Biochemist: The target is a phosphoribosyltransferase from Gammaproteobacteria: MLCGDPGADGLDLCPDCISSLPYNTIACPRCAMPLESTVSRICGACQKTPPIFQSAFALFRYEEPIRHLIHSLKFGARYPCGRLLGSLMAEKLAAIQEKPDAIVPVPLHPGRYRKRGFNQAVEIARTVSRRLDISLDLDSCRRIRATPAQAELPARQRRTNLRNAFSIDAAIEHRHVAVLDDVITTGATVKEMAAALHRAGVARVDVWACARA

The starting nanobody, numbered sequentially along its chain, is: QVQLQESGGGLVQAGGSLRLSCAASGRTISRYDVGWFRQAPGKEREFVATVSESGRYTVYADFVKGRFTLSRDNAKNMVYLQMNSLKPEDTAVYYCGALDVNDYGDYDSDYDYWGQGTQVTVSS

This is the structural model for those sequences.
């Protein structure tokens, strides 16, 4: 539960609120899937079919109040929510041993129901980029426009029908990219984007997210 | 599949109030986040408000804060949007949408299920 206490930058959480968030502490290091064990380990799905990306990090399980924060950012265009989520992610990611060359946020599919041009992944990534001093690449990866047939699919089917969804600038020079998104559920989006980055010559792709369902 | 039907739209003078209802059938609404969206002629559909499946968390667009109140009654399978202090700019078709909390996507997830809409017209 968010305490809503006003503070610096217009958004603040008290220490008790921060400590009680649904951190994704016991998770698969390859796909960030939450585990019901006492230690982190490679999950059964990743053992059977390793993902094309090398590792995944998700700070939280996709539960309240994290769902509320993400909805506020996504639908209410609440920039302080993006700064908060990015700051919390950056604090945890500060310990990484192998720093990527760039953060590439998942590009926005043009949504009719959001503020035009607003991309929640970009807003989170701005804070992560600034805090970790990692380049933010907003230009190399583009979402390919859905065909009329694809646009008529139910949203669930659009999420699973991602073949050829991304185009990568052939001049991309990054060797190690962190793909950043707000939520990972099936991983289909980040898998397709990672595949596109590898085809463009990126040697290593990691995935960073606020939440994993 | 959940089916949604909006009601409660109509013509009202500026400063007036309306209460929109979203009735769910086919499944209980209790597993869904529910949102209200609106679309004025010649404009894109825009977010108005959303409430979590538990009813504990709501998000409002800036342009409606303090004037609109979203609530849900899972026992009656209903979601309500109380609209007060209406302005001519609020004139639009209002839609309710539902998102199954177990189906959040990796990708720009939108609400999966929609009603047909109810017209709200605010005269000056």
């Amino acid at each position: 539960m968010l305490c809503g206490d006003p503070g610096a930058d217009g958004l603040d959480l008290c220490p008790d609120c921060i400590s009680s968030l649904p951190y994704n502490t016991i998770a698969c290091p390859r796909c960030a899937m939450p585990l019901e064990s006492t230690v982190s380990r490679i999950c059964g799905a990743c053992q059977k079919t390793p993902p094309i990306f090398q590792s995944a990090f998700a700070l939280f399980r996709y539960e309240e109040p994290i769902r509320h924060l993400i909805h506020s950012l996504k639908f209410g265009a609440r920039y302080p929510c993006g700064r908060l989520l990015g700051s919390l992610m950056a604090e945890k990611l500060a310990a990484i041993q192998e720093k990527p060359d760039a953060i590439v946020p998942v590009p926005l599919h043009p949504g009719r129901y959001r503020k035009r041009g607003f991309n929640q992944a970009v807003e989170i990534a701005r804070t992560v980029s600034r805090r970790l001093d990692i380049s933010l690449d907003l230009d190399s990866c583009r979402r390919i426009r859905a065909t009329p047939a694809q646009a008529e699919l139910p949203a669930r089917q659009r999420r699973t029908n991602l073949r050829n969804a991304f185009s990568i600038d052939a001049a991309i020079e990054h060797r190690h990219v962190a793909v950043l998104d707000d939520v990972i559920t099936t991983g289909a989006t980040v898998k397709e984007m990672a595949a596109a980055l590898h085809r463009a010559g990126v040697a290593r792709v990691d995935v960073w997210a606020c939440a994993r369902a | 599949q959940v089916q949604l039907q909006e009601s409660g739209g109509g013509l009202v003078q500026a400063g007036g109030s309306l209460r929109l209802s979203c009735a769910a059938s086919g499944r209980t609404i209790s597993r869904y986040d529910v949102g209200w969206f609106r679309q004025a002629p010649g404009k894109e559909r825009e977010f108005v408000a959303t409430v979590s499946e538990s009813g504990r968390y709501t998000v409002y667009a800036d342009f409606v804060k303090g004037r609109f109140t979203l609530s849900r009654d899972n026992a009656k399978n209903m979601v309500y949007l109380q609209m007060n202090s209406l302005k001519p700019e609020d004139t639009a078709v209002y839609y309710c949408g539902a998102l199954d909390v177990n189906d959040y996507g990796d990708y720009d997830s939108d609400y999966d299920y929609w009603g047909q809409g109810t017209q709200v017209t605010v005269s000056s």

Where does it sit?

Structural biologist: Its CDR1 and CDR2 meet the target's Glu64 and the helix carrying Arg67, His68 and His71. Framework residues cover the target's Phe75 and Tyr113, while CDR3 reaches Arg156, Arg159 and the loop around Thr185. All structures and binding changes here are computed predictions, not observations.

Biochemist: What do S109E and D110E do together in CDR3?

Structural biologist: Computed binding goes up, and both are kept. Glu109 only grazes the target's Tyr113 and Arg114, and Glu110 rests against that tyrosine as Asp110 did. Extra negative charge may suit this arginine-rich surface, but no new salt bridge explains the gain.

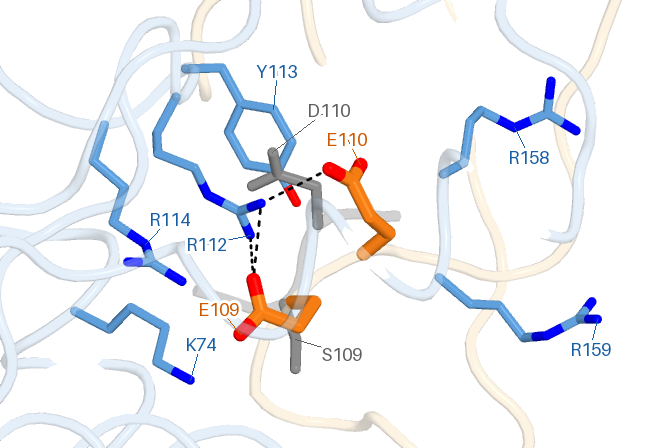
S109E and D110E near the target's Tyr113 and Arg114, with old side chains gray, new ones orange and target residues blue. Only one of the repeated predictions is pictured each time, with dashes for its possible hydrogen bonds; the description keeps to bonds found in a majority of the models.

Biochemist: Building on that, what about D33E in CDR1?

Structural biologist: It is predicted to impair binding. Asp33 forms a salt bridge with the target's Arg67, close to the acidic Glu64. Glutamate keeps the charge, yet the nanobody cannot be placed reliably, which suggests that length matters here.

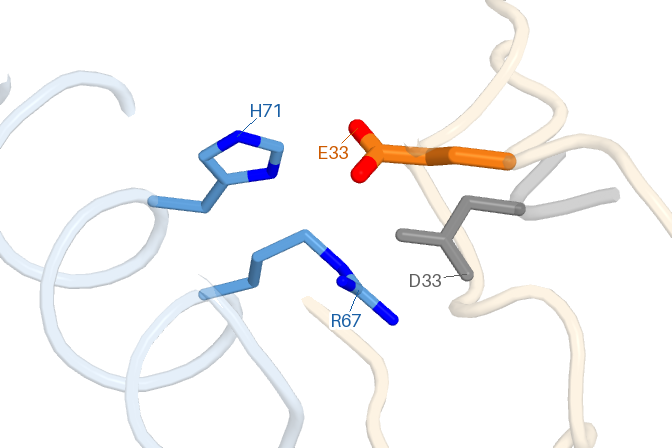
D33E with the target's Arg67 and His71.

Biochemist: And Y107D in CDR3?

Structural biologist: The modelled interface deteriorates. In the best design so far, Tyr107 has no stable contact, and aspartate finds none either. The nanobody shifts and its Asp106 loses a hydrogen bond to the target's Thr185, so the cost may be indirect.

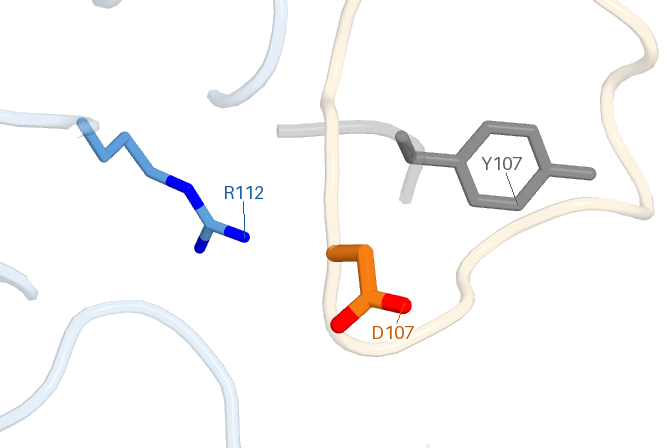
Y107D with the target's Arg112.

Biochemist: How do D33P, V101Y and D108W fare together?

Structural biologist: This variant is expected to be a weaker binder, and its placement is uncertain. It removes Asp33's bridge to the target's Arg67, enlarges the valine lying against that arginine, and replaces Asp108, which makes a backbone hydrogen bond to the target's Arg114. Any of these could be responsible.

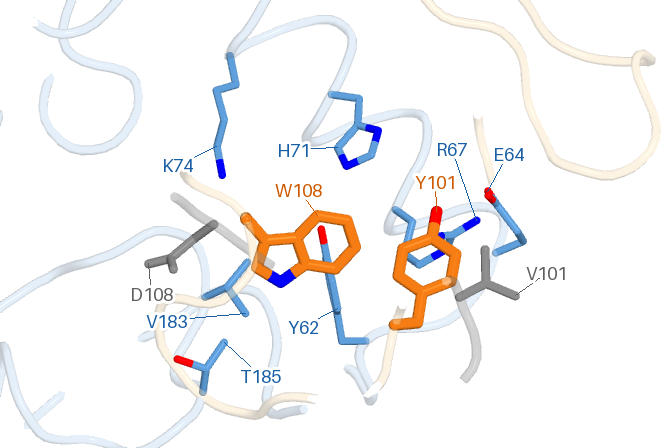
V101Y and D108W with the target's Arg67, Lys74 and Thr185.

Biochemist: What about S52G in CDR2?

Structural biologist: It is predicted to be harmless, with no clear gain, so it isn't kept. Serine and glycine both just brush the target's Glu64, suggesting the hydroxyl contributes little. The nanobody's Tyr104 picks up contacts with the target's Ile70, Lys74 and Thr185, to no net benefit.

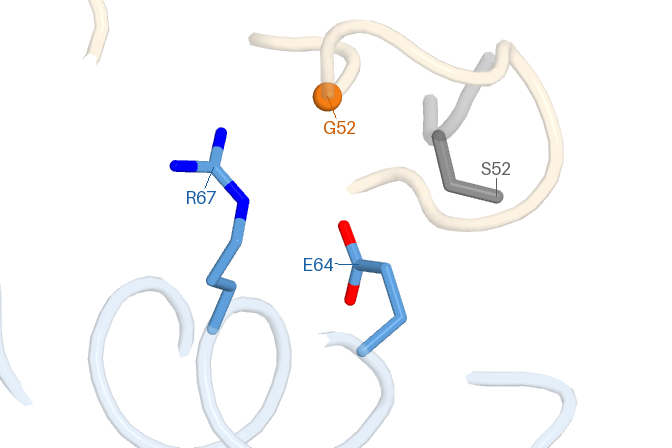
S52G with the target's Glu64 and Arg67.

Biochemist: And Y107F?

Structural biologist: Computed binding stays about level, and tyrosine remains. Phenylalanine settles against the target's Arg159 and Leu162, where tyrosine had no lasting contact, but that added packing apparently buys little.

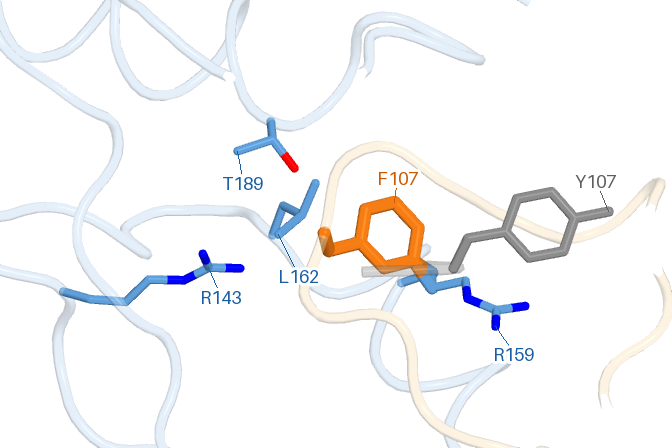
Y107F with the target's Arg159 and Leu162.

Biochemist: What happens with S52T, Y57T and G105F?

Structural biologist: The modelled interface deteriorates sharply, leaving no trustworthy placement. Tyr57 in CDR2 lies against the target's Glu64 and His68, a surface threonine probably cannot cover. Phenylalanine might also crowd the target's Thr185, which Gly105 skims, but the effects can't be separated.

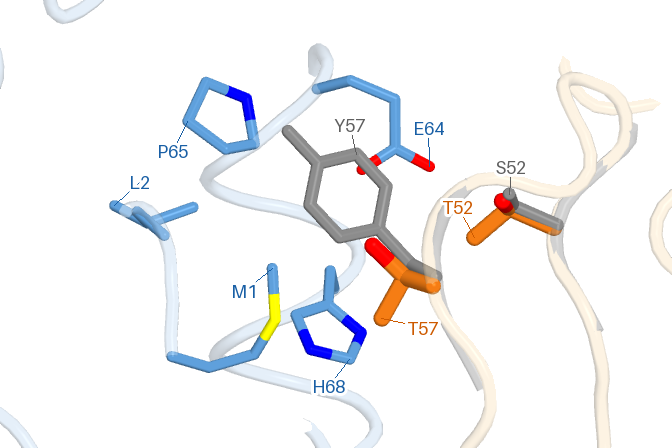
Y57T and S52T with the target's Glu64, Pro65 and His68.

Biochemist: And D33Q, S52T and Y111V?

Structural biologist: They are predicted to be very harmful, with no dependable arrangement of the complex. Glutamine lacks the charge Asp33 offers the target's Arg67. Ser52 and Tyr111 make only light contacts, though replacing them could contribute too.

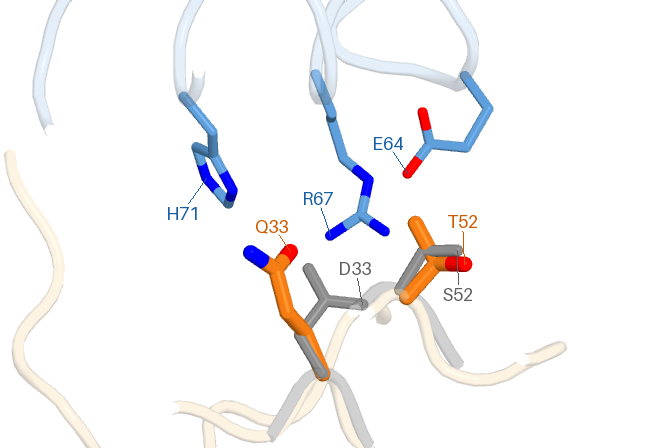
D33Q and S52T with the target's Glu64, Arg67 and His71.

Biochemist: How about Y57P, V59T and Y107E?

Structural biologist: Computed binding goes down steeply, and the nanobody's position is unresolved. Proline removes Tyr57's ring and constrains the backbone, while threonine adds polarity where Val59 meets the target's His71 and Ser72. Either could hurt, as could the new charge at 107.

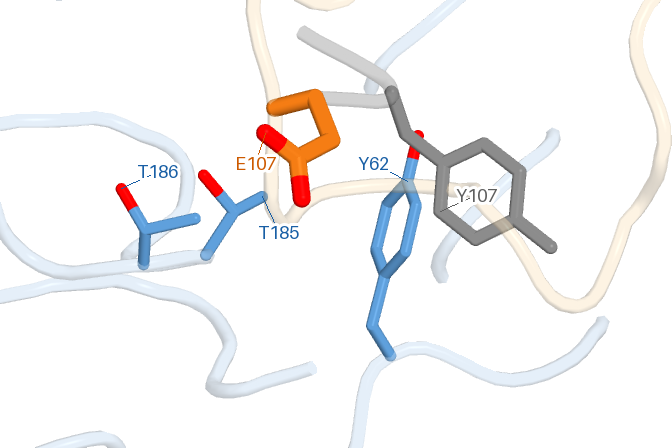
Y107E with the target's Tyr62, Thr185 and Thr186.

Biochemist: What of Y57Q, D108P and E110Q?

Structural biologist: Together they are expected to make a much weaker binder, with no reliable fit. Tyr57's ring goes again, as do the charges of Asp108, beside the target's Arg114, and Glu110, against its Tyr113. Proline may also distort CDR3.

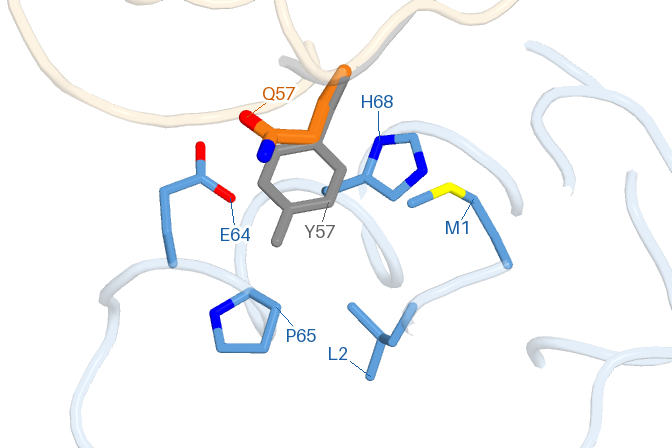
Y57Q with the target's Glu64, Pro65 and His68.

Biochemist: And S52G, Y104L and Y107D combined?

Structural biologist: The modelled interface improves greatly, making this the best design so far. Tyr104 touched the target's Ala213, whereas leucine nestles against its Tyr62 and Thr185. Gly52 and Asp107 add no contacts. The nanobody's Ser54 gains a hydrogen bond to the target's Glu64, though Asp106 loses one to Thr185. Alone, S52G was neutral and Y107D unfavorable, so leucine's fit is a plausible explanation, but the swaps may depend on one another.

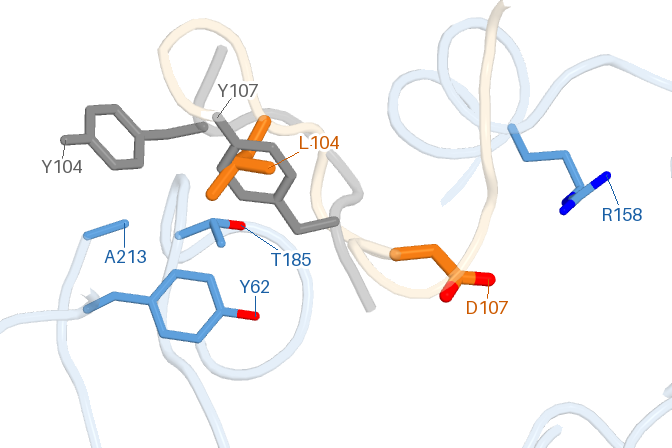
Y104L and Y107D with the target's Tyr62, Arg158, Thr185 and Ala213.

Biochemist: With those three kept, what does D112L do in CDR3?

Structural biologist: It is predicted to improve binding, and it is carried forward. Asp112's salt bridge to the target's Arg156 disappears, and leucine only skims Ala155, Arg156 and Arg159. However, the nanobody repositions: its Asp106 gains hydrogen bonds to the target's Thr185 and Thr189, and its Asp108 gains one to Lys74. The benefit probably comes from that reseating.

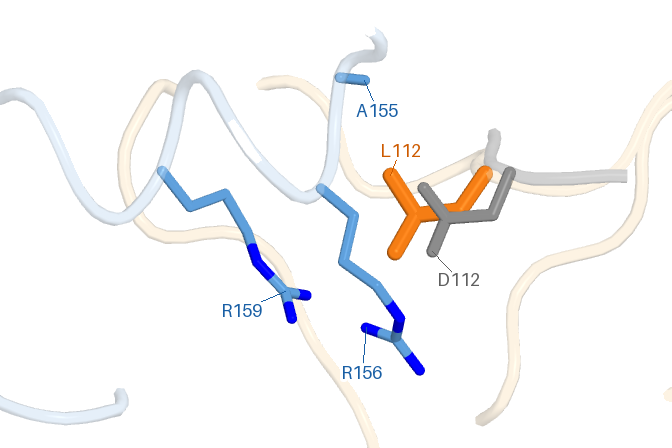
D112L with the target's Ala155, Arg156 and Arg159.

Biochemist: What about T58Q, D106T and E110H?

Structural biologist: Computed binding goes down heavily, and no convincing placement emerges. Asp106 hydrogen-bonds to the target's Thr185 and Thr186. Glu110 now bridges to its Lys74 and hydrogen-bonds to Tyr62 and His71. Losing those carboxylates seems likelier to matter than replacing Thr58, which hardly reaches the target's His68.

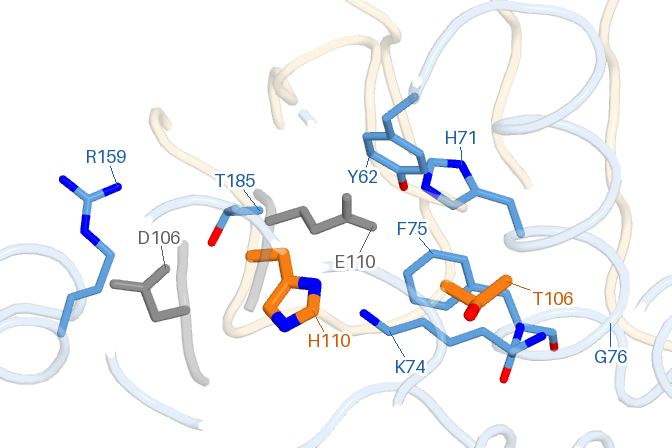
D106T and E110H with the target's Tyr62, His71, Lys74 and Thr185.

Biochemist: And Y57K, V101R and D106L?

Structural biologist: They are predicted to impair binding severely, leaving the arrangement in doubt. Lysine replaces a ring spread across the target's Leu2, Glu64, Pro65 and His68. Arg101 would put positive charge beside the target's Arg67, and leucine cannot make Asp106's side-chain hydrogen bonds. All are plausible causes.

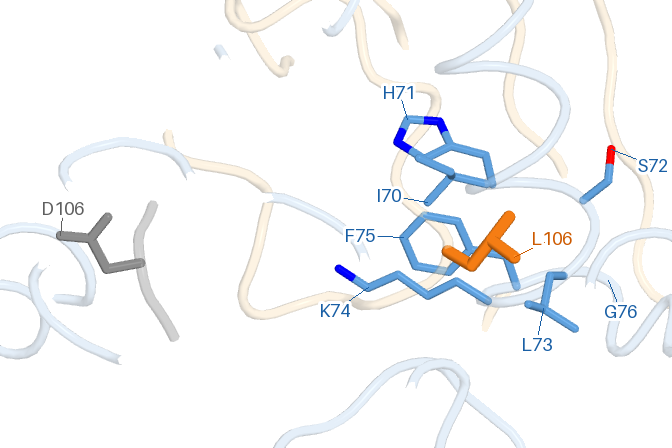
D106L with the target's His71, Lys74 and Phe75.

Biochemist: How do D107H and Y111T fare?

Structural biologist: The pair is predicted to be harmful. In a shifted pose, residue 107 leaves the target's His109 and hydrogen-bonds to its Lys74 and Asp181. Threonine loses Tyr111's contact with the target's Phe75, and the nanobody's Phe37 and Tyr57 lose packing too. The new contacts apparently don't compensate.

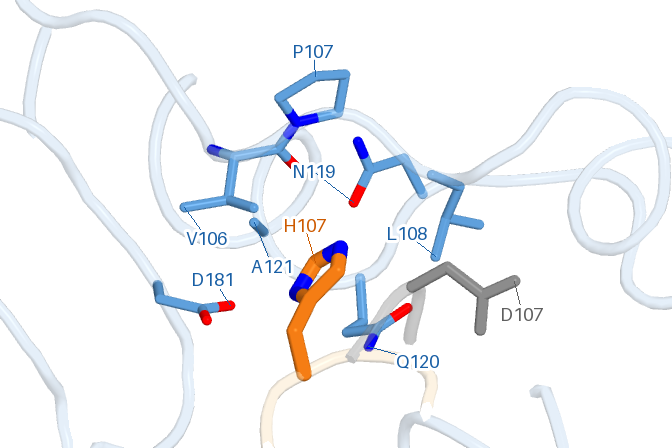
D107H with the target's Val106, Leu108 and Asp181.

Biochemist: What about D33I?

Structural biologist: That variant is expected to be a far weaker binder. Isoleucine lies against the target's His68 and His71 but gives up the Arg67 salt bridge. The nanobody moves, losing contacts from Phe37, Glu53 and Tyr57. With the glutamate result, this suggests the position needs both aspartate's charge and its short reach.

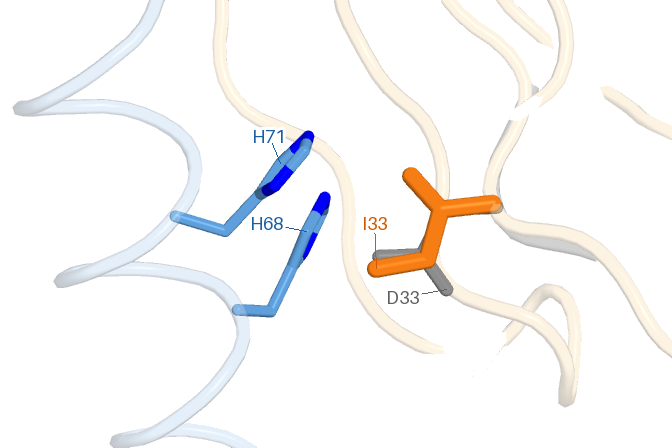
D33I with the target's His68 and His71.

Biochemist: And L104D, D107E and D108E?

Structural biologist: The modelled interface deteriorates badly. Residue 104 leaves the target's Tyr62 and Thr185, placing negative charge near its Asp182. Glu107 only brushes the target's His109, and Glu108 loses aspartate's bridge to Arg114. The pose shifts, also breaking salt bridges to the target's Arg78 and Arg156. Acidity alone is evidently not enough.

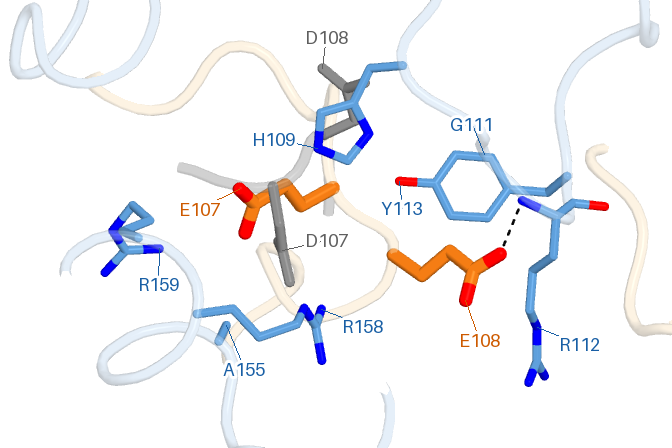
D107E and D108E with the target's His109, Tyr113 and Arg158.

Biochemist: Which design comes out best overall?

Structural biologist: The one carrying S52G, Y104L, Y107D, S109E, D110E and D112L. It is expected to be a much stronger binder than the start, with a confidently modelled interface: QVQLQESGGGLVQAGGSLRLSCAASGRTISRYDVGWFRQAPGKEREFVATVGESGRYTVYADFVKGRFTLSRDNAKNMVYLQMNSLKPEDTAVYYCGALDVNDLGDDDEEYLYWGQGTQVTVSS

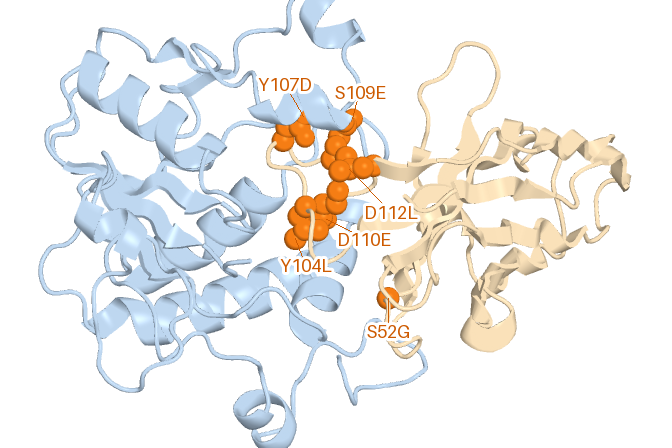
The final complex, target pale blue and nanobody pale orange, with side chains that differ from the start as orange spheres.

Biochemist: So what does this target want?

Structural biologist: The predictions favor well-placed acids facing its basic residues. The clearest case is the nanobody's Asp33 against the target's Arg67. In CDR3, Asp103 pairs with the target's Arg156 and Arg159, Asp108 with Arg114, Glu109 with Arg158 and Glu110 with Lys74, while Asp106 hydrogen-bonds to the Thr185 loop.

They also favor hydrophobic or aromatic side chains between those charges: the nanobody's Tyr57 over the target's Pro65 and His68, Val101 against Arg67, Leu104 against Tyr62, and Phe47 and Tyr111 on Phe75. Most of these assignments rest on contacts or combined swaps, so they are less certain.

The predictions argue against lengthening or neutralizing Asp33 and, more tentatively, against losing Tyr57 or Asp106, or putting an acid at 104. Not every salt bridge is worth keeping, though: leucine is favored over aspartate at 112, apparently because the rest of CDR3 then sits better.